The target was the MmcQ-like protein from Chitinophaga.

Target sequence: MFELIKEYCLSLPAVAVKEKRNGGLYFSVYDRLFCILYQDAPQQVAFKCTPEVFHFLISRPAIVPAPQLARYHWVQLERSDVFPFSDLAMQIHAAYDMERKAGEPQVNVIPVPRSAPAIYFPTR

Starting binder sequence: LTEEDNKRLDEINKRQGDPDAVMNIVMLYGPDVDDEELDKILGRFSESDKKVIKKYAAPVRKL

Predicted starting complex, target first:
Amino acid sequence: MFELIKEYCLSLPAVAVKEKRNGGLYFSVYDRLFCILYQDAPQQVAFKCTPEVFHFLISRPAIVPAPQLARYHWVQLERSDVFPFSDLAMQIHAAYDMERKAGEPQVNVIPVPRSAPAIYFPTR
Amino acid sequence: LTEEDNKRLDEINKRQGDPDAVMNIVMLYGPDVDDEELDKILGRFSESDKKVIKKYAAPVRKL
């Protein structure tokens, strides 16, 4: 499981990985952290969630608020096999995509021509 | 961290324009560095901001 998830994270566009002194692999995109893989048994996994997903997941067995990261809605799996690989990869991809969007330079909303009758809505 | 500390961290994040600014700095660097090294990385922050950021960072070294 650990090697499969590691390879999945490394396949993500523009991902950076760094091994920390604590033995964790820290995955970021545009200098924004989205996933931590711990190498030492039990090979725990932490990733960022939306607030709704965070609260749902921590109510389940073997899933806890991530240490020091709970206020940012990170969860930590007490083992790497809490989810099937496909489910874990989906959660990690969602975390990656959220941070990628937040870290990309935002294209400013182009001013609407003054002749437009409706209020211009910023890009969503 | 106290409730006041967390409010201070939120204010710092707002000034950075990023609700995750302090967390990212601390998690990307904190596990590998001591307080002196972190202080250099935080060089652009005020001393009072550094104090609360380093308080948040201290437990991260034990993860």

All structures and binding outcomes described here were computed, and none was tested by experiment.

## Candidate 1: N6E

The swap N6E, in the binder's first helix, left predicted affinity about where it was. N6 had rested against target R71, whereas the glutamate only grazed it, and binder Y56 lost the hydrogen bond from its backbone to target Q68. A negative charge near the arginine brought no evident benefit, and the starting design remained the reference.

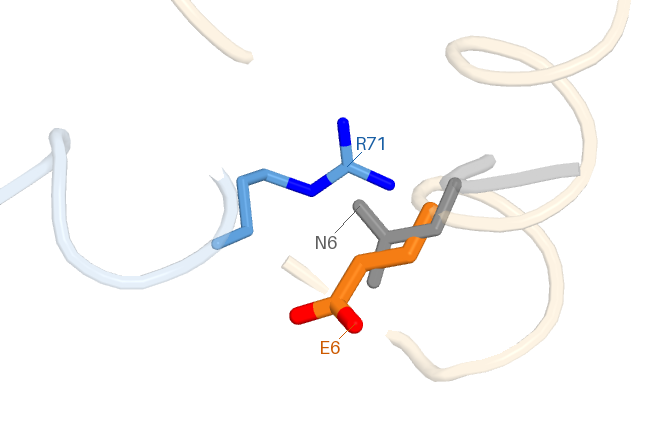
N6E is shown beside target R71, with the old side chain in gray, the new one in orange and the target in blue. These views use one predicted model apiece and draw its polar contacts as dashes; the description keeps to bonds found in a majority of the models.

## Candidate 2: D32K

With D32K, in the loop after the binder's second helix, predicted affinity fell. The aspartate had lain against target K20, formed a salt bridge with it and hydrogen-bonded to the backbone of target R21. The variant could not be placed reliably on the target, so its contacts are unknown. Repulsion between the new lysine and these basic residues is a plausible cause.

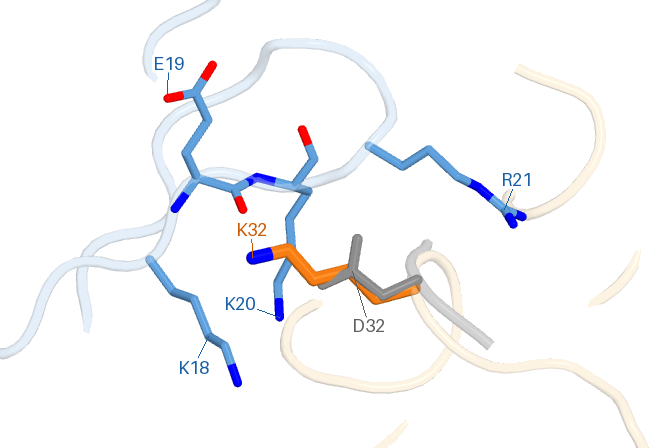
The D32K variant is laid onto the earlier design's pose, beside target K18, E19, K20 and R21.

## Candidate 3: D10P

Predicted affinity hardly moved when D10P put a proline in the binder's first helix. The salt bridge from D10 to target R71 disappeared, and the proline made no lasting contact. Binder N6 went from packing against R71 to hydrogen-bonding with it, while the backbone of binder Y56 lost its bond to target Q68. The salt bridge seemed dispensable, perhaps because N6 partly compensated.

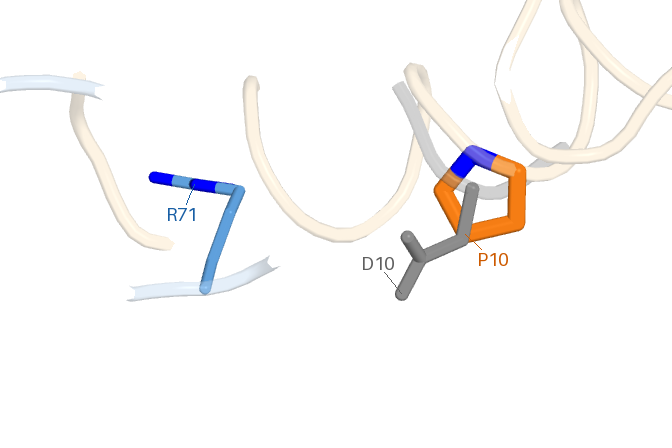
D10P is shown with target R71.

## Candidate 4: L63F

At the binder's C-terminus, L63F made no appreciable difference to predicted affinity. The leucine had packed against target P67 and Q68, but the phenylalanine found no stable partner. Elsewhere, binder D32 gained packing against target R21. The terminal leucine's contacts probably contributed little, as is common at a mobile chain end.

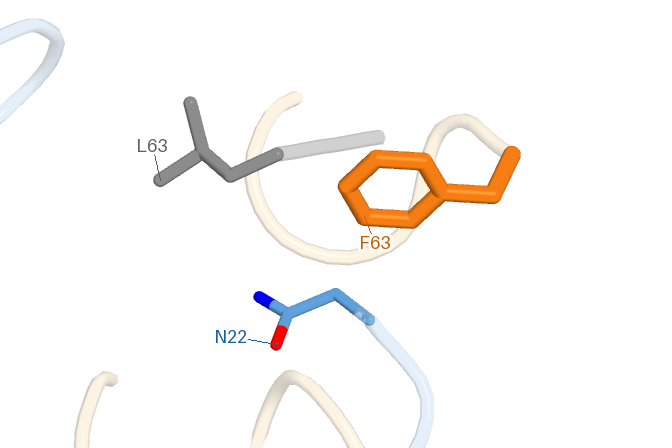
L63F is shown near target N22, with the old binder laid onto the new pose.

## Candidate 5: Y29W

Y29W enlarged an aromatic residue in the binder's second helix, and predicted affinity held steady. Both tyrosine and tryptophan only brushed target K20. The larger ring apparently found no additional surface worth covering.

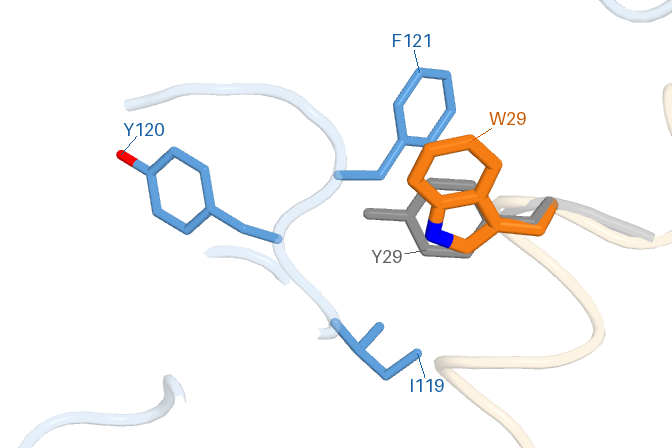
Y29W is shown with target I119, Y120 and F121, with the old binder laid onto the new pose.

## Candidate 6: D18Q

After D18Q, in the loop leading into the binder's second helix, predicted affinity was essentially unchanged. A hydrogen bond to target R32 replaced the salt bridge with that residue. Binder N6 also gained a hydrogen bond to target R71, and binder D20 and D32 gained packing against target Y72 and R21, respectively. A neutral polar partner for R32 appeared sufficient, although those other gains may have offset a loss. The starting design was still the reference.

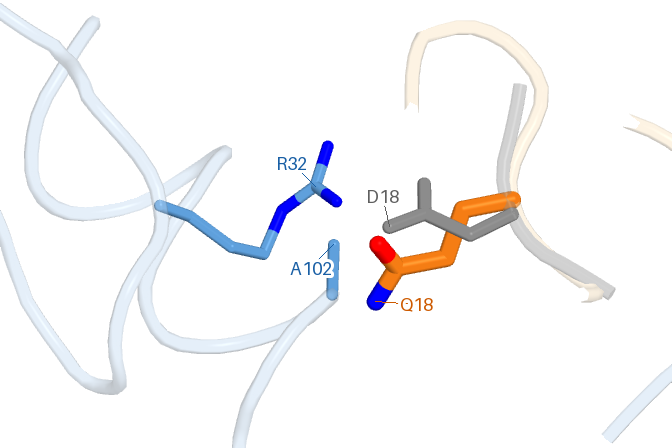
D18Q is shown with target R32 and A102.

## Candidate 7: N24D

N24D, in the binder's second helix, lowered predicted affinity. The asparagine had hydrogen-bonded to the backbone of L33, in a target strand, and the aspartate variant gave no trustworthy bound arrangement to compare. Aspartate has nearly the same shape but carries a charge and lacks the amide's hydrogen-bond donor, so it may have been unable to keep that bond.

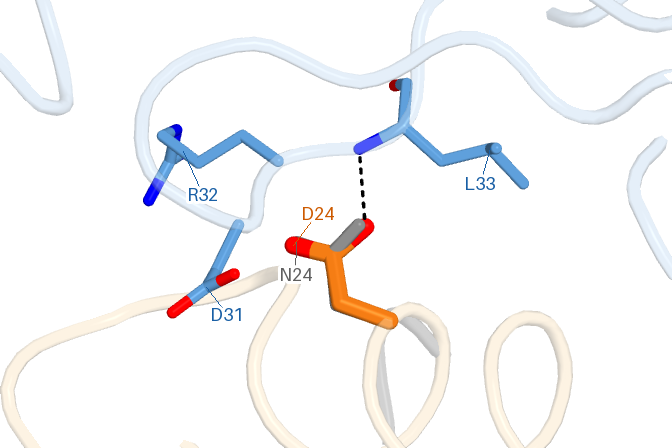
N24D is shown with target D31, R32 and L33.

## Candidate 8: M27F

Predicted affinity rose sharply with M27F, in the binder's second helix. The methionine had packed against target Y26, L33 and L69. The phenylalanine kept L33 and L69 and reached I36 and Q68 in place of Y26. Binder Y56 traded the hydrogen bond from its own backbone to target Q68 for packing against that residue, and the backbone of binder L63 gained a hydrogen bond to target N22.

A broad, rigid ring probably filled the hydrophobic patch formed by target L33, I36 and L69 more completely than a flexible methionine. The M27F design became the reference.

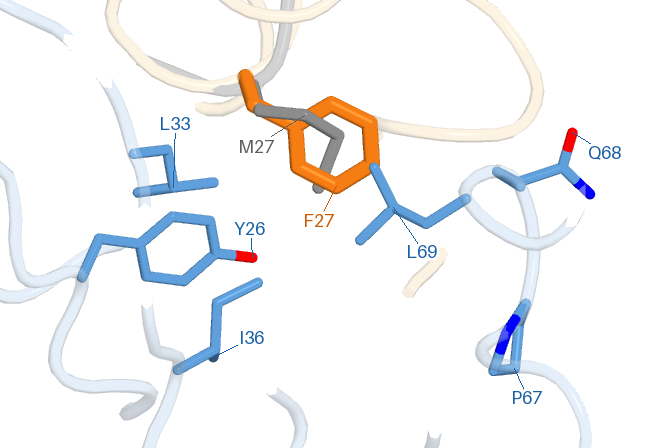
M27F is shown among target Y26, L33, I36, P67, Q68 and L69.

## Candidate 9: M23P

Adding M23P to the new reference, one helical turn before binder F27, made predicted affinity much lower. The methionine had lain against target L69 and Y72, and the proline reached only Y72. New contacts from binder Y56 to target Q68 and from binder L63 to target P67 did not compensate. Proline is short and has no backbone amide hydrogen, so it may have both thinned the packing and disturbed the second helix.

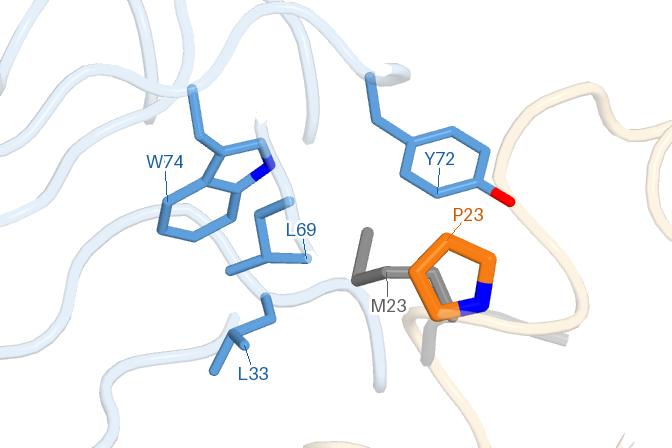
M23P is shown with target L33, L69, Y72 and W74.

## Candidate 10: M23Y

At the same binder position, M23Y gave lower predicted affinity than the reference. The tyrosine kept the packing against target L69 and Y72, added W74, and hydrogen-bonded to target K48 and W74. Binder D32 and L63 also gained packing. These richer contacts do not explain the decline. One possibility is that flexible, nonpolar methionine fitted this space with less strain than a bulky ring whose hydroxyl had to shed water.

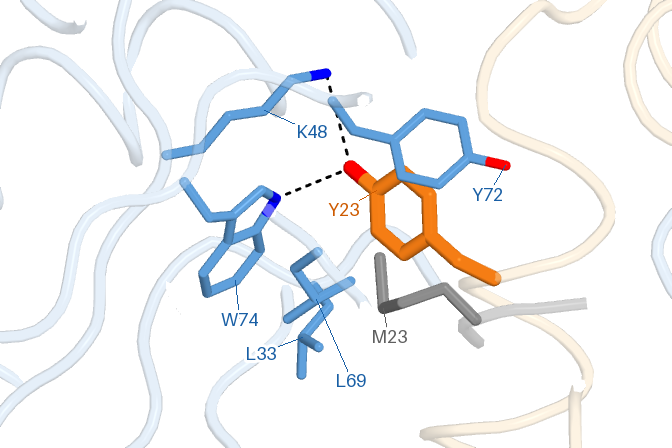
M23Y is shown with target L33, K48, L69, Y72 and W74.

## Candidate 11: L28M

Predicted affinity fell with L28M, in the binder's second helix. The backbone hydrogen bond to target K20 survived, while the side chain's packing moved from target D31 to L33. A new hydrophobic contact is not an obvious liability, so the cause is uncertain, though branched leucine may have fitted better and had less flexibility to lose on binding.

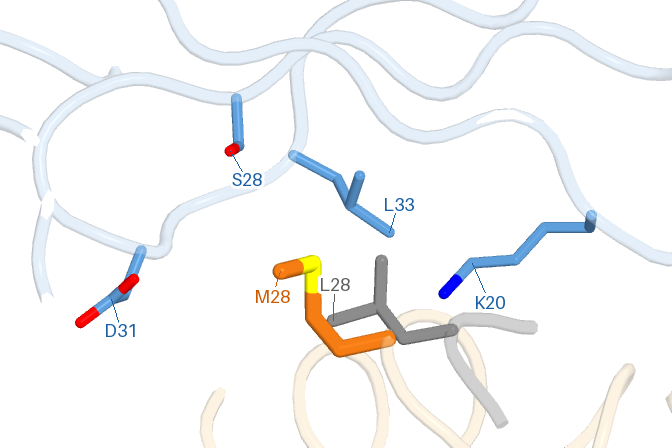
L28M is shown with target K20, S28, D31 and L33.

## Candidate 12: N6D

The first-helix swap N6D brought predicted affinity down. In the reference, binder N6 packed against target R71 and hydrogen-bonded to it through its own backbone. The aspartate kept both interactions and added a salt bridge, and binder L9 also came to rest on R71. The contacts leave the drop unexplained, but neither acidic residue tried at position 6 had helped.

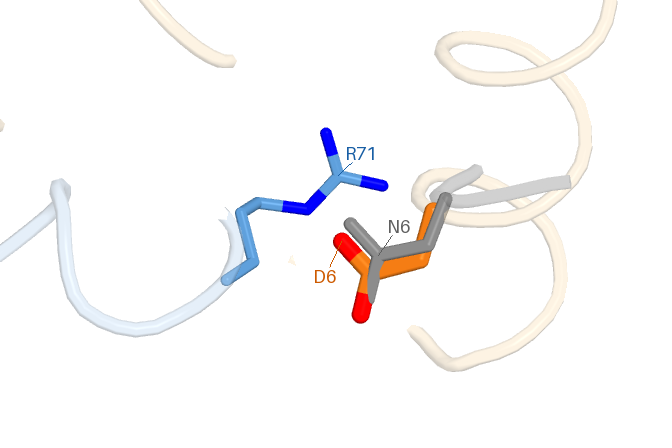
N6D is shown with target R71.

## Candidate 13: F27Y

F27Y added a hydroxyl to the ring in the binder's second helix, and predicted affinity fell steeply. The tyrosine still met target L33, I36 and L69, but touched Y26 instead of Q68. Binder D32 lost the hydrogen bond from its backbone to target R21, and binder L63 lost its packing against target Q68. The hydroxyl gained no hydrogen bond to the target, which suggests a cost for burying an unpaired polar group in a hydrophobic patch.

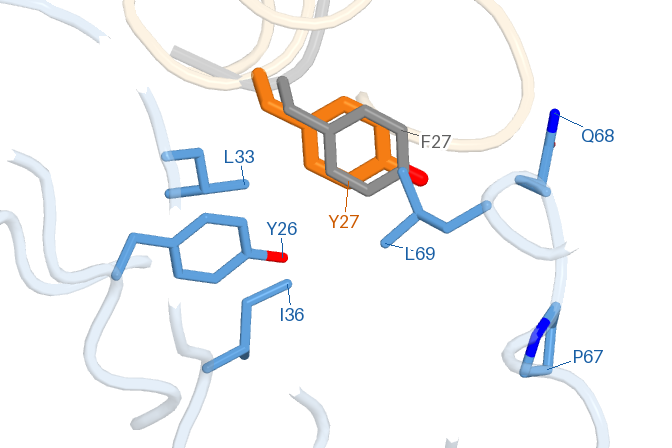
F27Y is shown among target Y26, L33, I36, P67, Q68 and L69.

## Candidate 14: D18W

With D18W in the loop before the binder's second helix, predicted affinity was far lower. The tryptophan lay against target R32, where the aspartate had formed a salt bridge. Gains elsewhere, including a hydrogen bond from the backbone of binder L28 to target K18, did not make up the difference. Since glutamine had been tolerated in the starting design, the likely problem was added bulk or the loss of any polar bond to R32, more than charge alone.

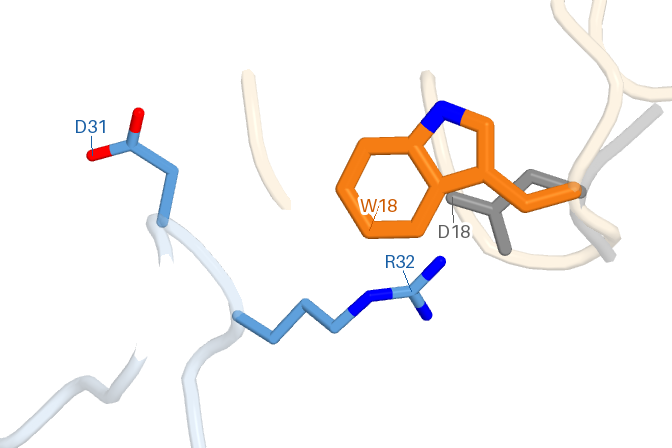
D18W is shown with target D31 and R32.

## Candidate 15: D32E

Lengthening an acidic side chain in the binder's loop with D32E lowered predicted affinity. In this reference, the aspartate formed salt bridges with both target K20 and R21. The glutamate packed against both but bridged only to R21. It kept the hydrogen bond to the backbone of R21 and lost the one made by its own backbone. Together with D32K, this suggested that the site favored a short side chain as well as a compatible charge.

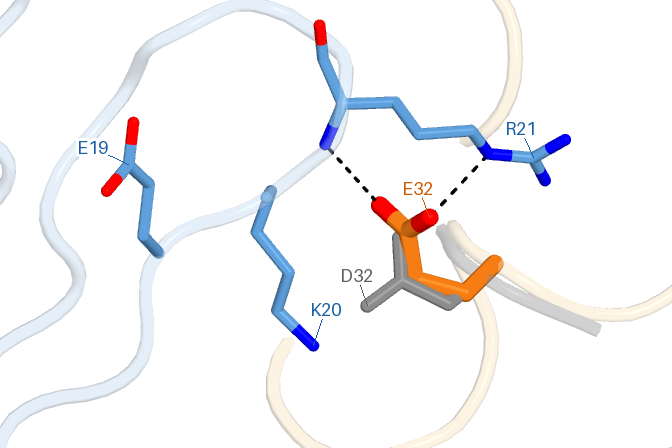
D32E is shown with target E19, K20 and R21.

## Candidate 16: Y56M

Y56M, in the binder's fourth helix, caused a large fall in predicted affinity. The tyrosine had packed against target Q68 and hydrogen-bonded to its backbone. The methionine did neither and settled against target Y72, while binder F27 lost contact with target I36. The tyrosine may therefore have both secured this target loop and helped to seat F27.

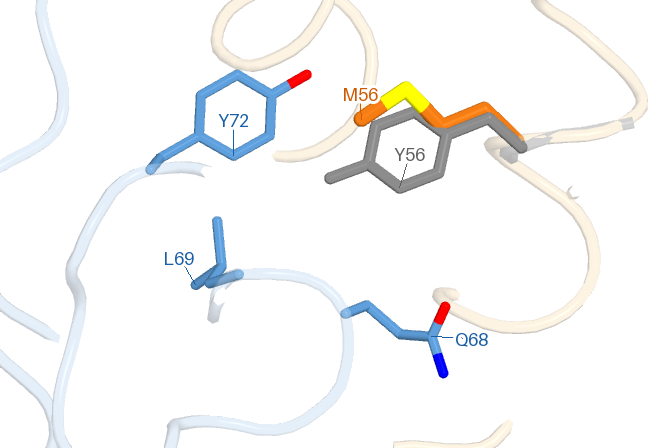
Y56M is shown with target Q68, L69 and Y72.

## Candidate 17: N24F

Predicted affinity was much lower after N24F, in the binder's second helix. The phenylalanine packed against target R32 and L33 but could not make the asparagine's hydrogen bond to the L33 backbone. Binder N6, L28 and L63 also lost their packing against target R71, D31 and Q68, respectively, hinting that the ring shifted the binder. Like N24D, this pointed to a need for a small, neutral hydrogen-bonding side chain.

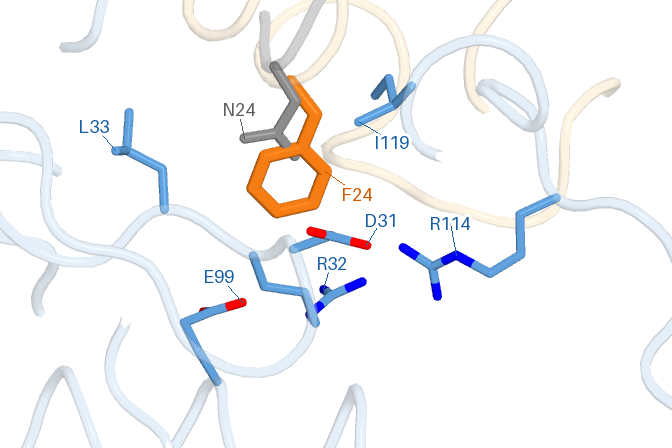
N24F is shown with target D31, R32, L33, E99, R114 and I119.

## Candidate 18: D18Y

When D18Y placed a tyrosine in the loop before the binder's second helix, predicted affinity fell heavily. The salt bridge to target R32 gave way to simple packing, with no other contact changes. This echoed D18W and supported the inference that an aromatic ring was a poor substitute for a polar bond to that arginine. The reference still carried only M27F.

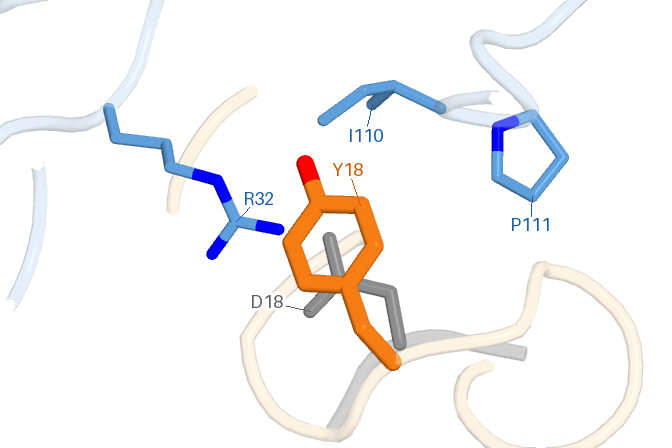
D18Y is shown with target R32, I110 and P111, with the old binder laid onto the new pose.

## Candidate 19: P31M

With P31M, in the loop after the binder's second helix, predicted affinity rose. The reference's proline had packed only against target K20, whereas the methionine reached both K20 and Y26. The backbone of binder F27 gained a hydrogen bond to target K20, binder Y29 gained one to target D31, and binder D32 gained packing against target R21. The longer side chain, a less constrained backbone or both may have let this segment settle against the target's strands. The swap was kept.

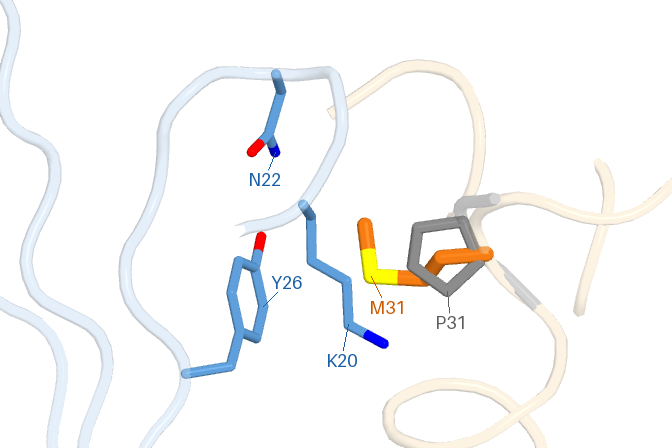
P31M is shown with target K20, N22 and Y26.

## The resulting design and what the target favored

The best design was M27F/P31M, with far higher predicted affinity than the starting binder and a confidently modelled interface.

Final binder sequence: LTEEDNKRLDEINKRQGDPDAVMNIVFLYGMDVDDEELDKILGRFSESDKKVIKKYAAPVRKL

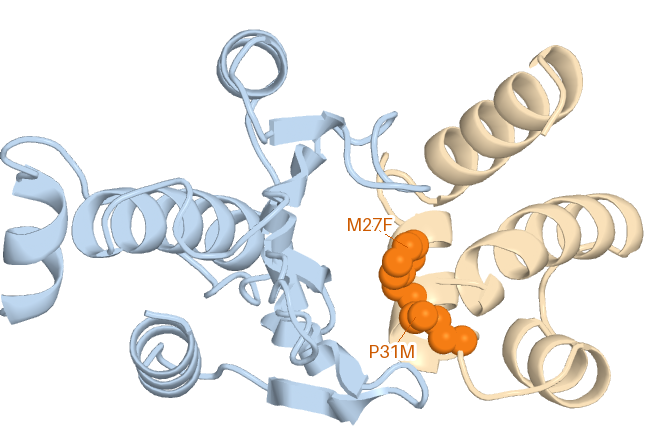
The whole final complex is shown with the target in pale blue, the binder in pale orange and the side chains changed by M27F/P31M as orange spheres.

The predictions favored a hydrophobic center on the binder's second helix and the loop after it. Phenylalanine at binder position 27 gave the largest gain and, in the final design, covered target Y26, L33, I36 and L69. Flexible nonpolar side chains did best on either side, with binder M23 against target L69 and Y72, and binder M31 against target K20 and Y26. Leucine was preferred to methionine at position 28.

Around that center, the predictions favored well-fitted polar groups on the binder: asparagine at 24 for the backbone of target L33, tyrosine at 56 for the backbone of target Q68, and aspartate at 18 for target R32, with glutamine tolerated there in the starting design. Aspartate was also best at 32, beside target K20 and R21. In the final model it made hydrogen bonds and packing contacts but no salt bridge, so its fit may have mattered as much as its charge. Binder D20, P59 and V60 also touched the target but were never varied, while positions 10, 29 and 63 each tolerated the single swap tried.

The predictions argued against tyrosine at binder positions 23 and 27, proline at 23, large aromatics at 18, an acid or a bulky ring at 24, a longer or positive side chain at 32, and methionine at 56. Extra contacts alone were a poor guide, since M23Y and N6D added them and still lowered predicted affinity. The swaps that raised it extended nonpolar packing while preserving the hydrogen bonds to the target's backbone.